Student: Which surface does the binder cover? The target is the damage-inducible protein DinB from Sphingobacteriaceae, possibly just one domain of it, and the binder is an antibody Fv.

Target: MKAFFKEALVYNHDTNQQFARLLTENQGLERAHELFGHILSAHHIWNARLQAVTPQFAVWQNVSAGDYAVVDKENYGASISILDNVDLEAIIAYKTTKGDAFKNRVRDVLFHVINHSTYHRAQIASEFKRAGLGVPASDWIMYKRNLKG

Starting design: VH: EVQLQESGPSLVKPSQTLSLTCSVTGDSTKFALLSWIRKFPGNKLEYMGYIALDGRKVYHPSLKSRISITRDTSKNQYYLQLNSVTTEDTATYYCARYPFDYWGQGTSVTVSS VL: DIVLTQSPATLSVTPGDSVSLSCRASQSVLHFLHWYQQKSHESPRLLIKYGKIRTSGIPSRFSGSGSGTDFTLSINSVETEDFGMYFCQQDFDLTDTFGGGTKLEIK

This is the structural model for those sequences.
């Protein structure tokens, strides 16, 4: 199971780097930038919850397009480190920003990061389409097909 | 414009600790993955490690037992410590910022009796 | 560790020649492969990122190709300012690695 999550995290990282470049080239797509900032911030928050740590850096106050690639790289590195060191069946407890308490398995949180990112990237692709811009297909099976090239 | 500058001793005796500082100046982003890289005599480059924005450290496995990378964000400085040096650690030491479009000038360090 | 093997180790050419430098990875790095130039007494300079994307300010005579395990840096019509060391680097893994370098020198 860890090998599959590693492959999925690689997919998420590679695809986010592609979107970071596309968004940097298209600064006027305000909603797309909001969605991508949310992808990056949510991933960081989930990594912090999985590690039981508080973010030490003000990076989460605002993510500008110039920082997308670096923040994604950091998120990816943290997730790989977590994956190497945790029991996927372990339960973590956390509180939302509203103070509500929840518990989830580590594996469900890792899957949520990938699923949540894919969900919002689809919304970003819709923003590109509305603006008359092309965006490559980036869902899992299309990604796996392109790896063979 | 971002500028990186390495500083520290040019000569260190075997078995001592090498300590270097990277000072970052200019129009920098809040987000940096600052790495240490060294170039040996013979023009080989070795990636040594980095400190992430969240303070997480990633070290080359061959150095993991002797390397420490730290930072002081209030001074915008990053530090390299390499313990128990040998003559094999003689190199030019660089700091660089991911995606490695910004490099310091390098500082030459000789490990010799 | 992902090992990057560069070939040839040394390439002696006359200005105006076109050349190709090879970088081979011990396992796939997808497109996370970057090329640097380092001249004597200078810091490395990023030329090509992600296998094929030229960095701003890099002359069009430099180009990159390949993905996965086999990558090529091409210099079309070498100029005297191009002599020096060329390195590939991967950041697919958390621990980056560099290739052993190719020295481009005047014949």
């Amino acid at each position: 199971m860890k090998a599959f999550f590693k492959e999925a995290l690689v997919y998420n990282h590679d695809t986010n780097q592609q979107f970071a470049r596309l968004l940097t080239e298209n600064q006027g797509l305000e909603r797309a930038h909001e969605l991508f900032g949310h992808i990056l911030s949510a991933h960081h928050i989930w990594n912090a919850r999985l590690q039981a740590v508080t973010p030490q850096f003000a990076v989460w106050q605002n993510v500008s397009a110039g920082d997308y690639a670096v923040v994604d790289k950091e998120n990816y590195g943290a997730s790989i480190s977590i994956l190497d060191n945790v029991d996927l069946e372990a339960i973590i407890a956390y509180k939302t920003t509203k103070g509500d308490a929840f518990k989830n398995r580590v594996r469900d949180v890792l899957f949520h990061v990938i699923n949540h990112s894919t969900y919002h990237r689809a919304q970003i692709a819709s923003e590109f389409k509305r603006a008359g811009l092309g965006v490559p297909a980036s869902d899992w099976i299309m990604y796996k097909r392109n790896l063979k090239g | 414009e971002v500028q990186l500058q390495e500083s520290g001793p040019s000569l260190v005796k075997p078995s001592q600790t090498l300590s270097l500082t990277c000072s970052v100046t200019g129009d920098s982003t809040k987000f940096a993955l600052l790495s240490w890289i060294r170039k040996f005599p013979g023009n080989k480059l070795e990636y040594m490690g980095y400190i992430a924005l969240d303070g997480r450290k990633v070290y080359h496995p061959s150095l993991k037992s002797r390397i420490s990378i730290t930072r002081d964000t209030s001074k915008n400085q990053y530090y390299l410590q390499l313990n128990s040096v040998t003559t094999e650690d003689t190199a030019t030491y660089y700091c660089a910022r991911y995606p490695f479009d910004y490099w310091g000038q390098g500082t030459s360090v000789t490990v010799s009796s | 560790d992902i090992v990057l093997t560069q070939s040839p180790a040394t390439l002696s050419v006359t200005p105006g020649d076109s050349v190709s430098l090879s970088c081979r990875a011990s396992q796939s790095v997808l497109h996370f492969l970057h090329w640097y130039q380092q001249k004597s007494h200078e810091s490395p300079r990023l030329l090509i990122k992600y296998g094929k994307i030229r960095t701003s300010g890099i002359p069009s005579r430099f180009s990159g190709s390949g993905s996965g395990t086999d990558f090529t840096l091409s210099i079309n019509s070498v100029e005297t300012e191009d002599f020096g060391m060329y390195f590939c680097q991967q950041d697919f893994d958390l621990t980056d690695t560099f290739g052993g370098g190719t020295k481009l020198e005047i014949k």

Tutor: It covers a mostly helical face, with the heavy chain over the stretch from Asp67 to Ala78 and the light chain reaching across to Val10, Asp14 and Arg21. Binder residues carry H: or L:, target residues have no prefix, and numbering runs sequentially along each chain. All structures and outcomes here are computed predictions, plausible but untested by experiment.

Student: What happens with asparagine in place of H:Arg56, in CDR-H2?

Tutor: That brings a large predicted loss. The arginine hydrogen-bonds to the backbone of Glu74 and lies against Gly77 and Ala78. Asparagine is shorter and uncharged, but the variant cannot be placed reliably on the target, so its contacts are unknown.

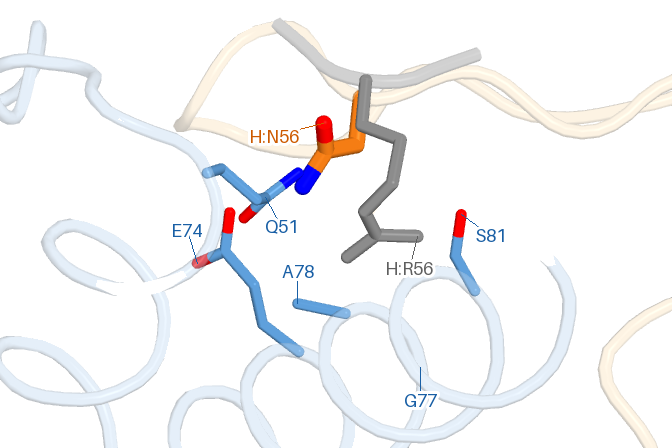
Asparagine in place of H:Arg56, overlaid on the earlier design's pose near Glu74, Gly77 and Ala78, with the old side chain gray, the new one orange and target residues blue. The close-ups each come from a single predicted structure, whose polar contacts are dashed; the discussion ignores those that don't recur across predictions.

Student: And valine in place of L:Leu94, in CDR-L3?

Tutor: The result is a clear predicted loss. Leucine rests on Gly77 and Ile80. Valine may be too short to cover that spot, though this is a guess, since its pose is uncertain.

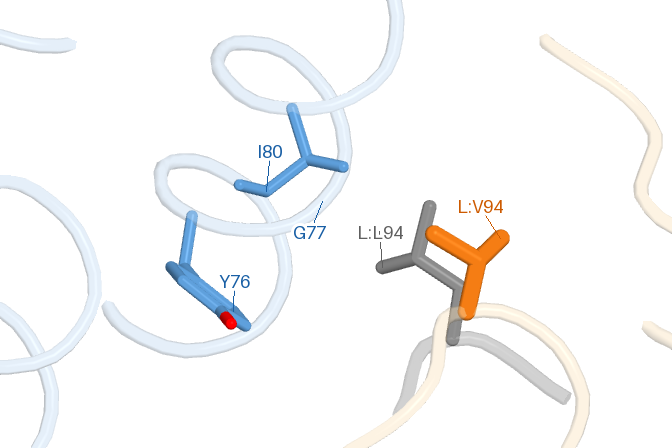
Valine in place of L:Leu94, with Tyr76, Gly77 and Ile80.

Student: What about phenylalanine in place of H:Leu53, in CDR-H2?

Tutor: A large predicted gain makes this design the incumbent. Leucine touches Glu74 and hydrogen-bonds to it through the backbone. Phenylalanine lacks that bond but still touches Glu74 and extends to Phe57 and Val71, so the ring probably helps by covering more hydrophobic surface. Nearby, H:Arg56 trades its bond to the Glu74 backbone for packing against that residue.

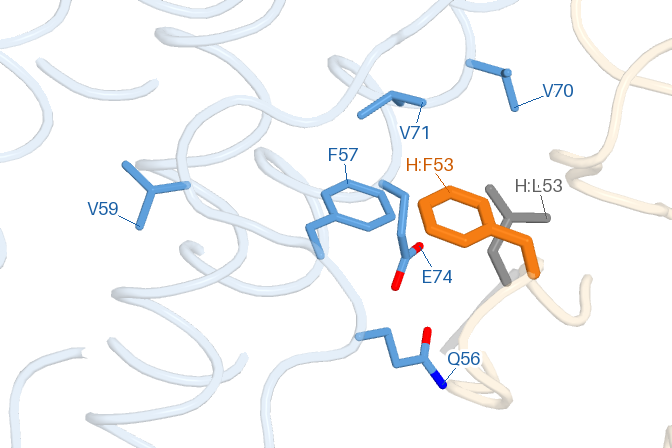
Phenylalanine in place of H:Leu53, with Phe57, Val70, Val71 and Glu74.

Student: How does tryptophan in place of H:Tyr98, in CDR-H3, compare?

Tutor: It gives a clear predicted gain and is carried forward alongside H:Phe53. Tyrosine sits against Val70 and Lys73, and tryptophan keeps those contacts while adding Ala69. Its broader ring system seems to suit a patch formed by small hydrophobic residues and the lysine's carbon chain.

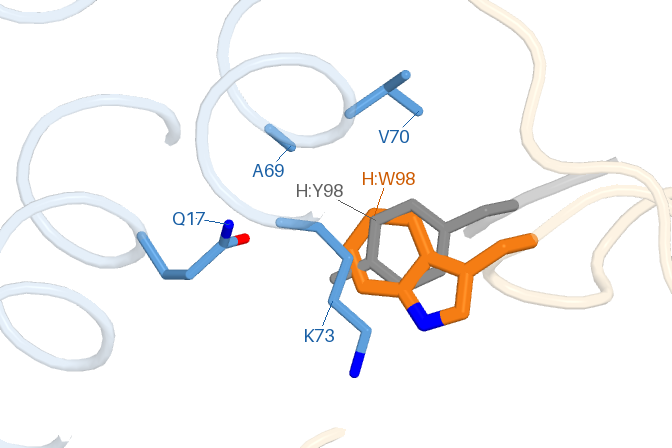
Tryptophan in place of H:Tyr98, with Ala69, Val70 and Lys73.

Student: Suppose we put serine in place of H:Phe31, in CDR-H1?

Tutor: The predicted loss is large. Phenylalanine nestles against Phe57, Asp67 and Val71, whereas serine reaches only Asp67, with a backbone hydrogen bond as well. That bond apparently cannot make up for the missing hydrophobic contact.

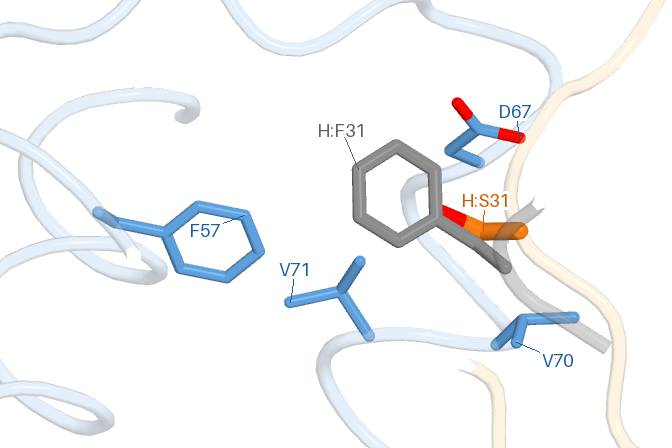
Serine in place of H:Phe31, with Phe57, Asp67 and Val71.

Student: What does methionine in place of L:Asp91, in CDR-L3, do?

Tutor: The prediction hardly moves, so the incumbent stays. Aspartate has a backbone hydrogen bond with Lys73, which methionine only grazes. Meanwhile H:Arg56 picks up a hydrogen bond to Ser81. Either the changes offset each other or neither matters much.

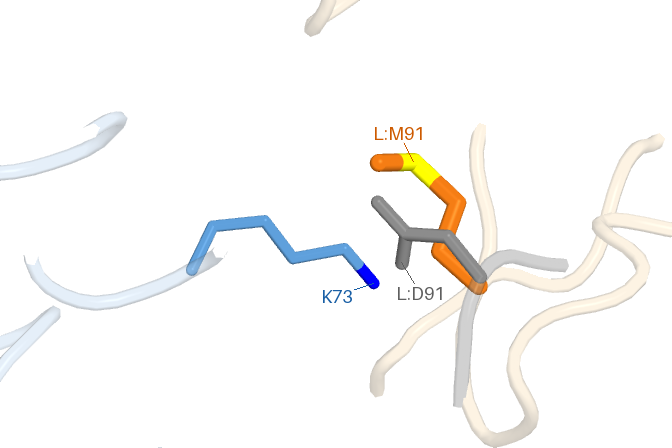
Methionine in place of L:Asp91, with Lys73.

Student: And glutamate in place of H:Trp98?

Tutor: This design suffers a large predicted loss. Glutamate lies against Lys73 and forms a salt bridge with it, but gives up Ala69 and Val70. H:Phe53 also loses a contact with Val70, and L:Phe92 leaves Val10. An exposed charge pair competes with water and is probably a poor exchange for that much nonpolar packing.

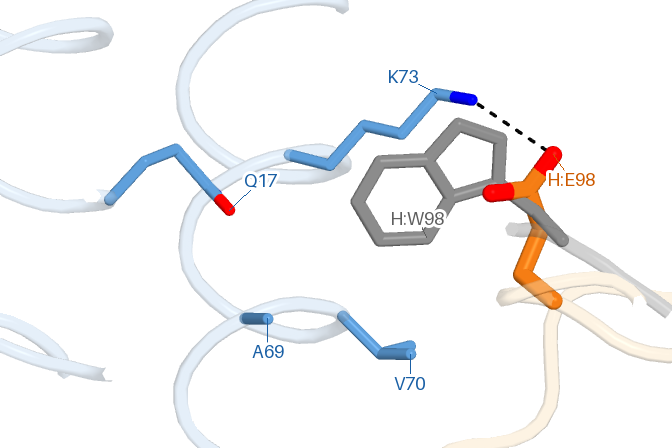
Glutamate in place of H:Trp98, with Ala69, Val70 and Lys73.

Student: How does asparagine in place of H:Arg56 fare in the current incumbent?

Tutor: Here it is a clear predicted loss, though smaller than before. Arginine now forms a salt bridge with Glu74 and lies along Glu74, Gly77 and Ala78. Asparagine touches Glu74 and hydrogen-bonds to it, but supplies neither the charge nor the reach. This mutation cannot tell us which matters more.

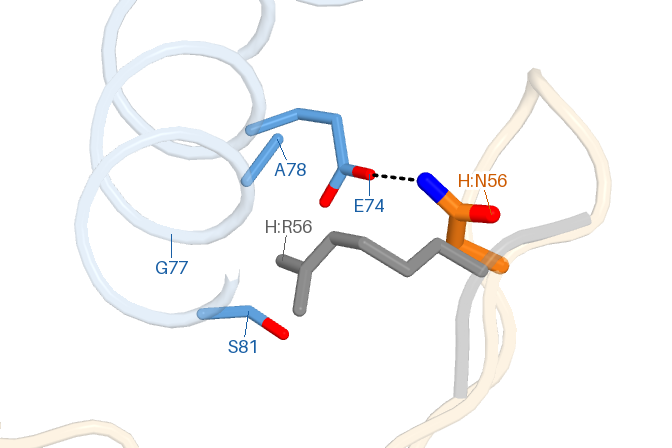
Asparagine in place of H:Arg56, with Glu74, Gly77 and Ala78.

Student: What about leucine in place of L:Ile53, in CDR-L2?

Tutor: No real change is predicted, and isoleucine stays. Both isomers lean on Arg21, which suggests that the branching matters little. Elsewhere, H:Leu33 gains contact with Glu74 while H:Phe53 slips off Val70.

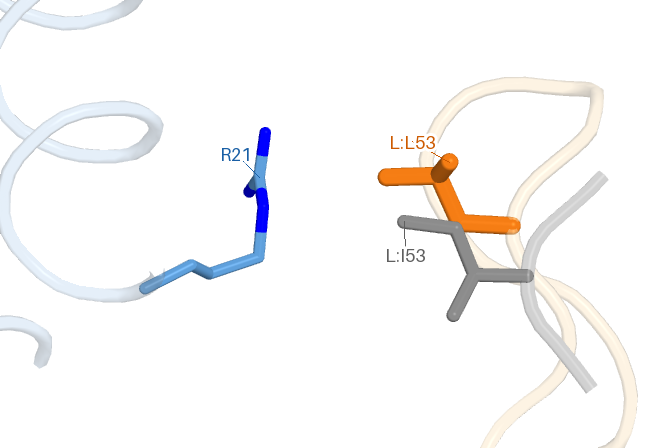
Leucine in place of L:Ile53, with Arg21.

Student: And methionine in place of H:Arg56?

Tutor: A large predicted loss follows. Methionine preserves the packing along Glu74, Gly77 and Ala78, yet cannot form the salt bridge. Reach alone therefore seems insufficient. Asparagine, which at least hydrogen-bonds to Glu74, costs less in the same incumbent, so that acid probably needs a polar partner here, preferably a positive one.

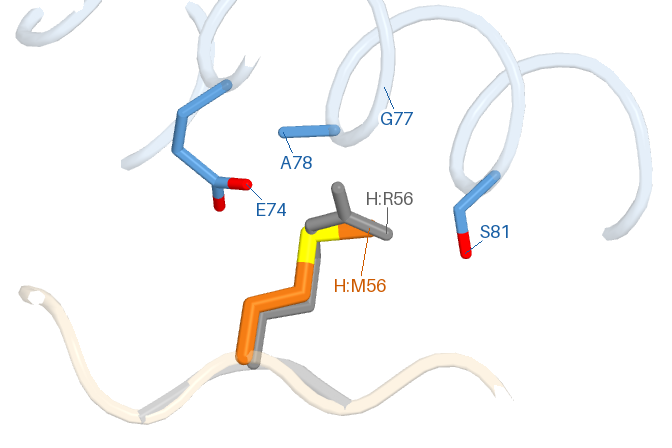
Methionine in place of H:Arg56, with Glu74, Gly77 and Ala78.

Student: What comes of phenylalanine in place of L:Leu94?

Tutor: It is predicted to be roughly level with the incumbent, which keeps its leucine. The ring holds on to Ile80 but no longer contacts Gly77. Taken with valine, this hints that the position needs a hydrophobic side chain long enough to reach Ile80, with no reward for extra bulk.

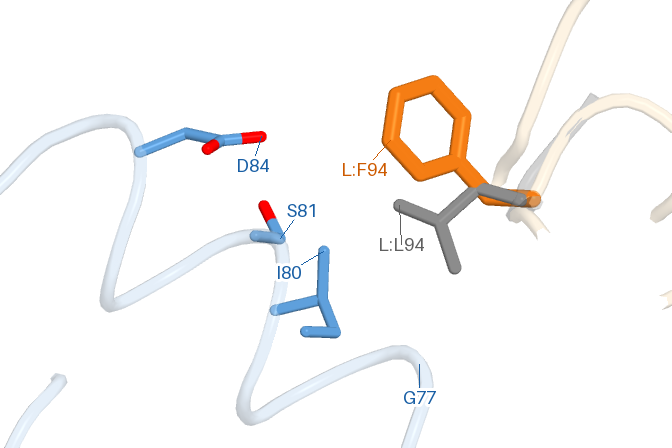
Phenylalanine in place of L:Leu94, with Gly77 and Ile80.

Student: And leucine in place of H:Trp98?

Tutor: That mutation yields a clear predicted loss. Leucine retains Lys73 but misses Ala69 and Val70, and L:Leu30 parts from Leu147. It costs less than glutamate, so nonpolar character seems useful, while covering the whole patch appears to take tryptophan's breadth.

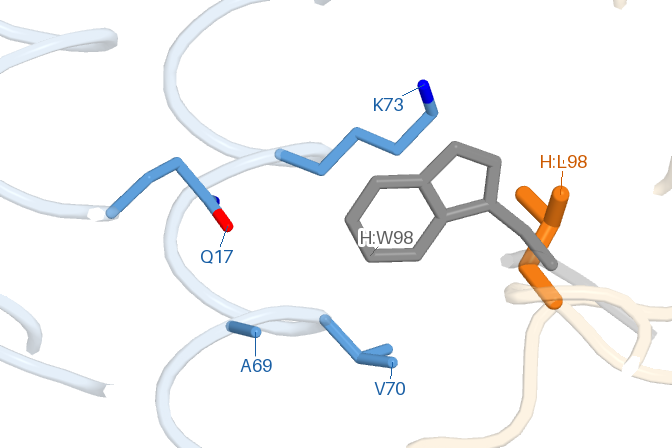
Leucine in place of H:Trp98, with Ala69, Val70 and Lys73.

Student: What happens with threonine in place of H:Asp54, in CDR-H2?

Tutor: With a clear predicted gain, this becomes the incumbent. Aspartate presses a negative charge against the equally negative Glu74. Threonine stays in contact and offers a hydrogen bond instead. Replacing repulsion with attraction likely explains the gain, even though H:Phe53 loses Val70 and H:Arg56 packs less against Glu74 while keeping its salt bridge.

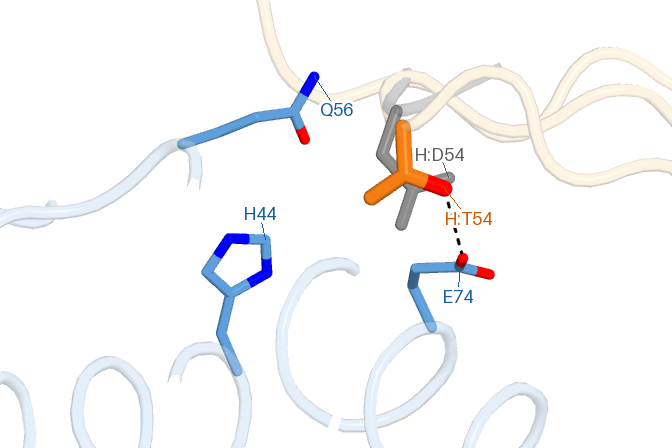
Threonine in place of H:Asp54, with His44, Gln56 and Glu74.

Student: How about isoleucine in place of L:Asp93, in CDR-L3?

Tutor: The predicted outcome is essentially unchanged, so aspartate remains. Its salt bridge with Lys6 disappears, and isoleucine finds no lasting partner on the target. H:Phe53 regains Val70, and L:Asp91 makes a backbone hydrogen bond with Lys73. These may compensate, or the salt bridge may simply be worth little.

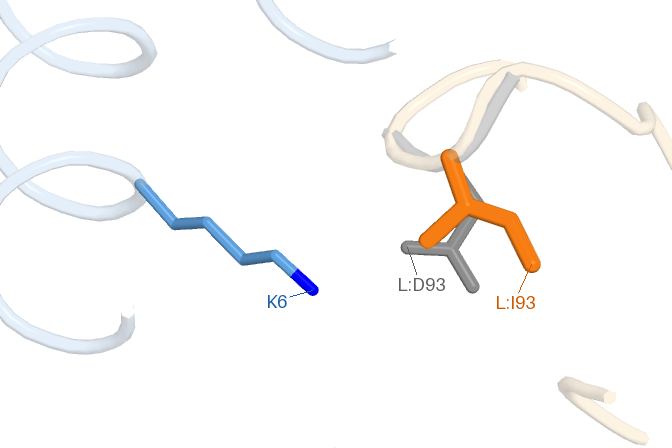
Isoleucine in place of L:Asp93, with Lys6.

Student: And glutamine in place of H:Arg56?

Tutor: It produces a clear predicted loss. The salt bridge with Glu74 and the packing on Gly77 and Ala78 give way to glancing contacts with Gln51, Glu74 and Ser81. A new backbone hydrogen bond between H:Thr54 and the target's Gln56 does not restore the balance. Again, a neutral amide seems an incomplete substitute for arginine.

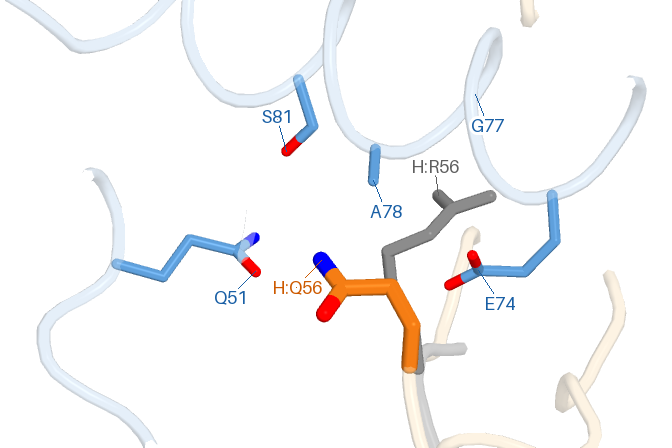
Glutamine in place of H:Arg56, with Gln51, Glu74, Gly77, Ala78 and Ser81.

Student: Which design is best overall?

Tutor: The one combining H:Phe53, H:Thr54 and H:Trp98 with the original light chain. It shows a large predicted gain over the start, and its interface is modelled with confidence.

Final design: VH: EVQLQESGPSLVKPSQTLSLTCSVTGDSTKFALLSWIRKFPGNKLEYMGYIAFTGRKVYHPSLKSRISITRDTSKNQYYLQLNSVTTEDTATYYCARWPFDYWGQGTSVTVSS VL: DIVLTQSPATLSVTPGDSVSLSCRASQSVLHFLHWYQQKSHESPRLLIKYGKIRTSGIPSRFSGSGSGTDFTLSINSVETEDFGMYFCQQDFDLTDTFGGGTKLEIK

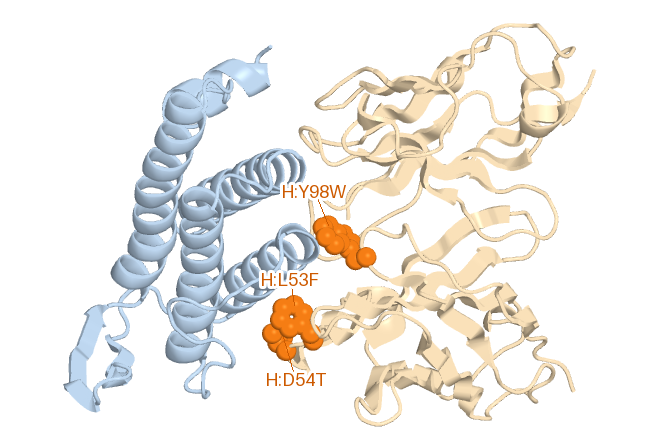
The final complex, with the target pale blue, the binder pale orange and the side chains that differ from the start as orange spheres.

Student: So what does this target want from a binder?

Tutor: The predictions favor aromatic coverage of its hydrophobic surface: phenylalanine at H:31 against Phe57 and Val71, phenylalanine at H:53 against Val71 and Glu74, and tryptophan at H:98 across Ala69, Val70 and Lys73. Around Glu74 they favor a neutral hydrogen-bond donor such as threonine at H:54, and arginine at H:56, which combines charge with reach.

On the light chain, leucine or phenylalanine serves at L:94 against Ile80, while L:53, L:91 and L:93 tolerate the mutations tried. L:His31 and L:Tyr50 hydrogen-bond to Asp14 and Gln17, but their importance is untested.

The predictions argue against an acid at H:54, a neutral residue at H:56, shortening L:94, and trading the rings at H:31 or H:98 for smaller side chains, even when the trade brings a new hydrogen bond or salt bridge.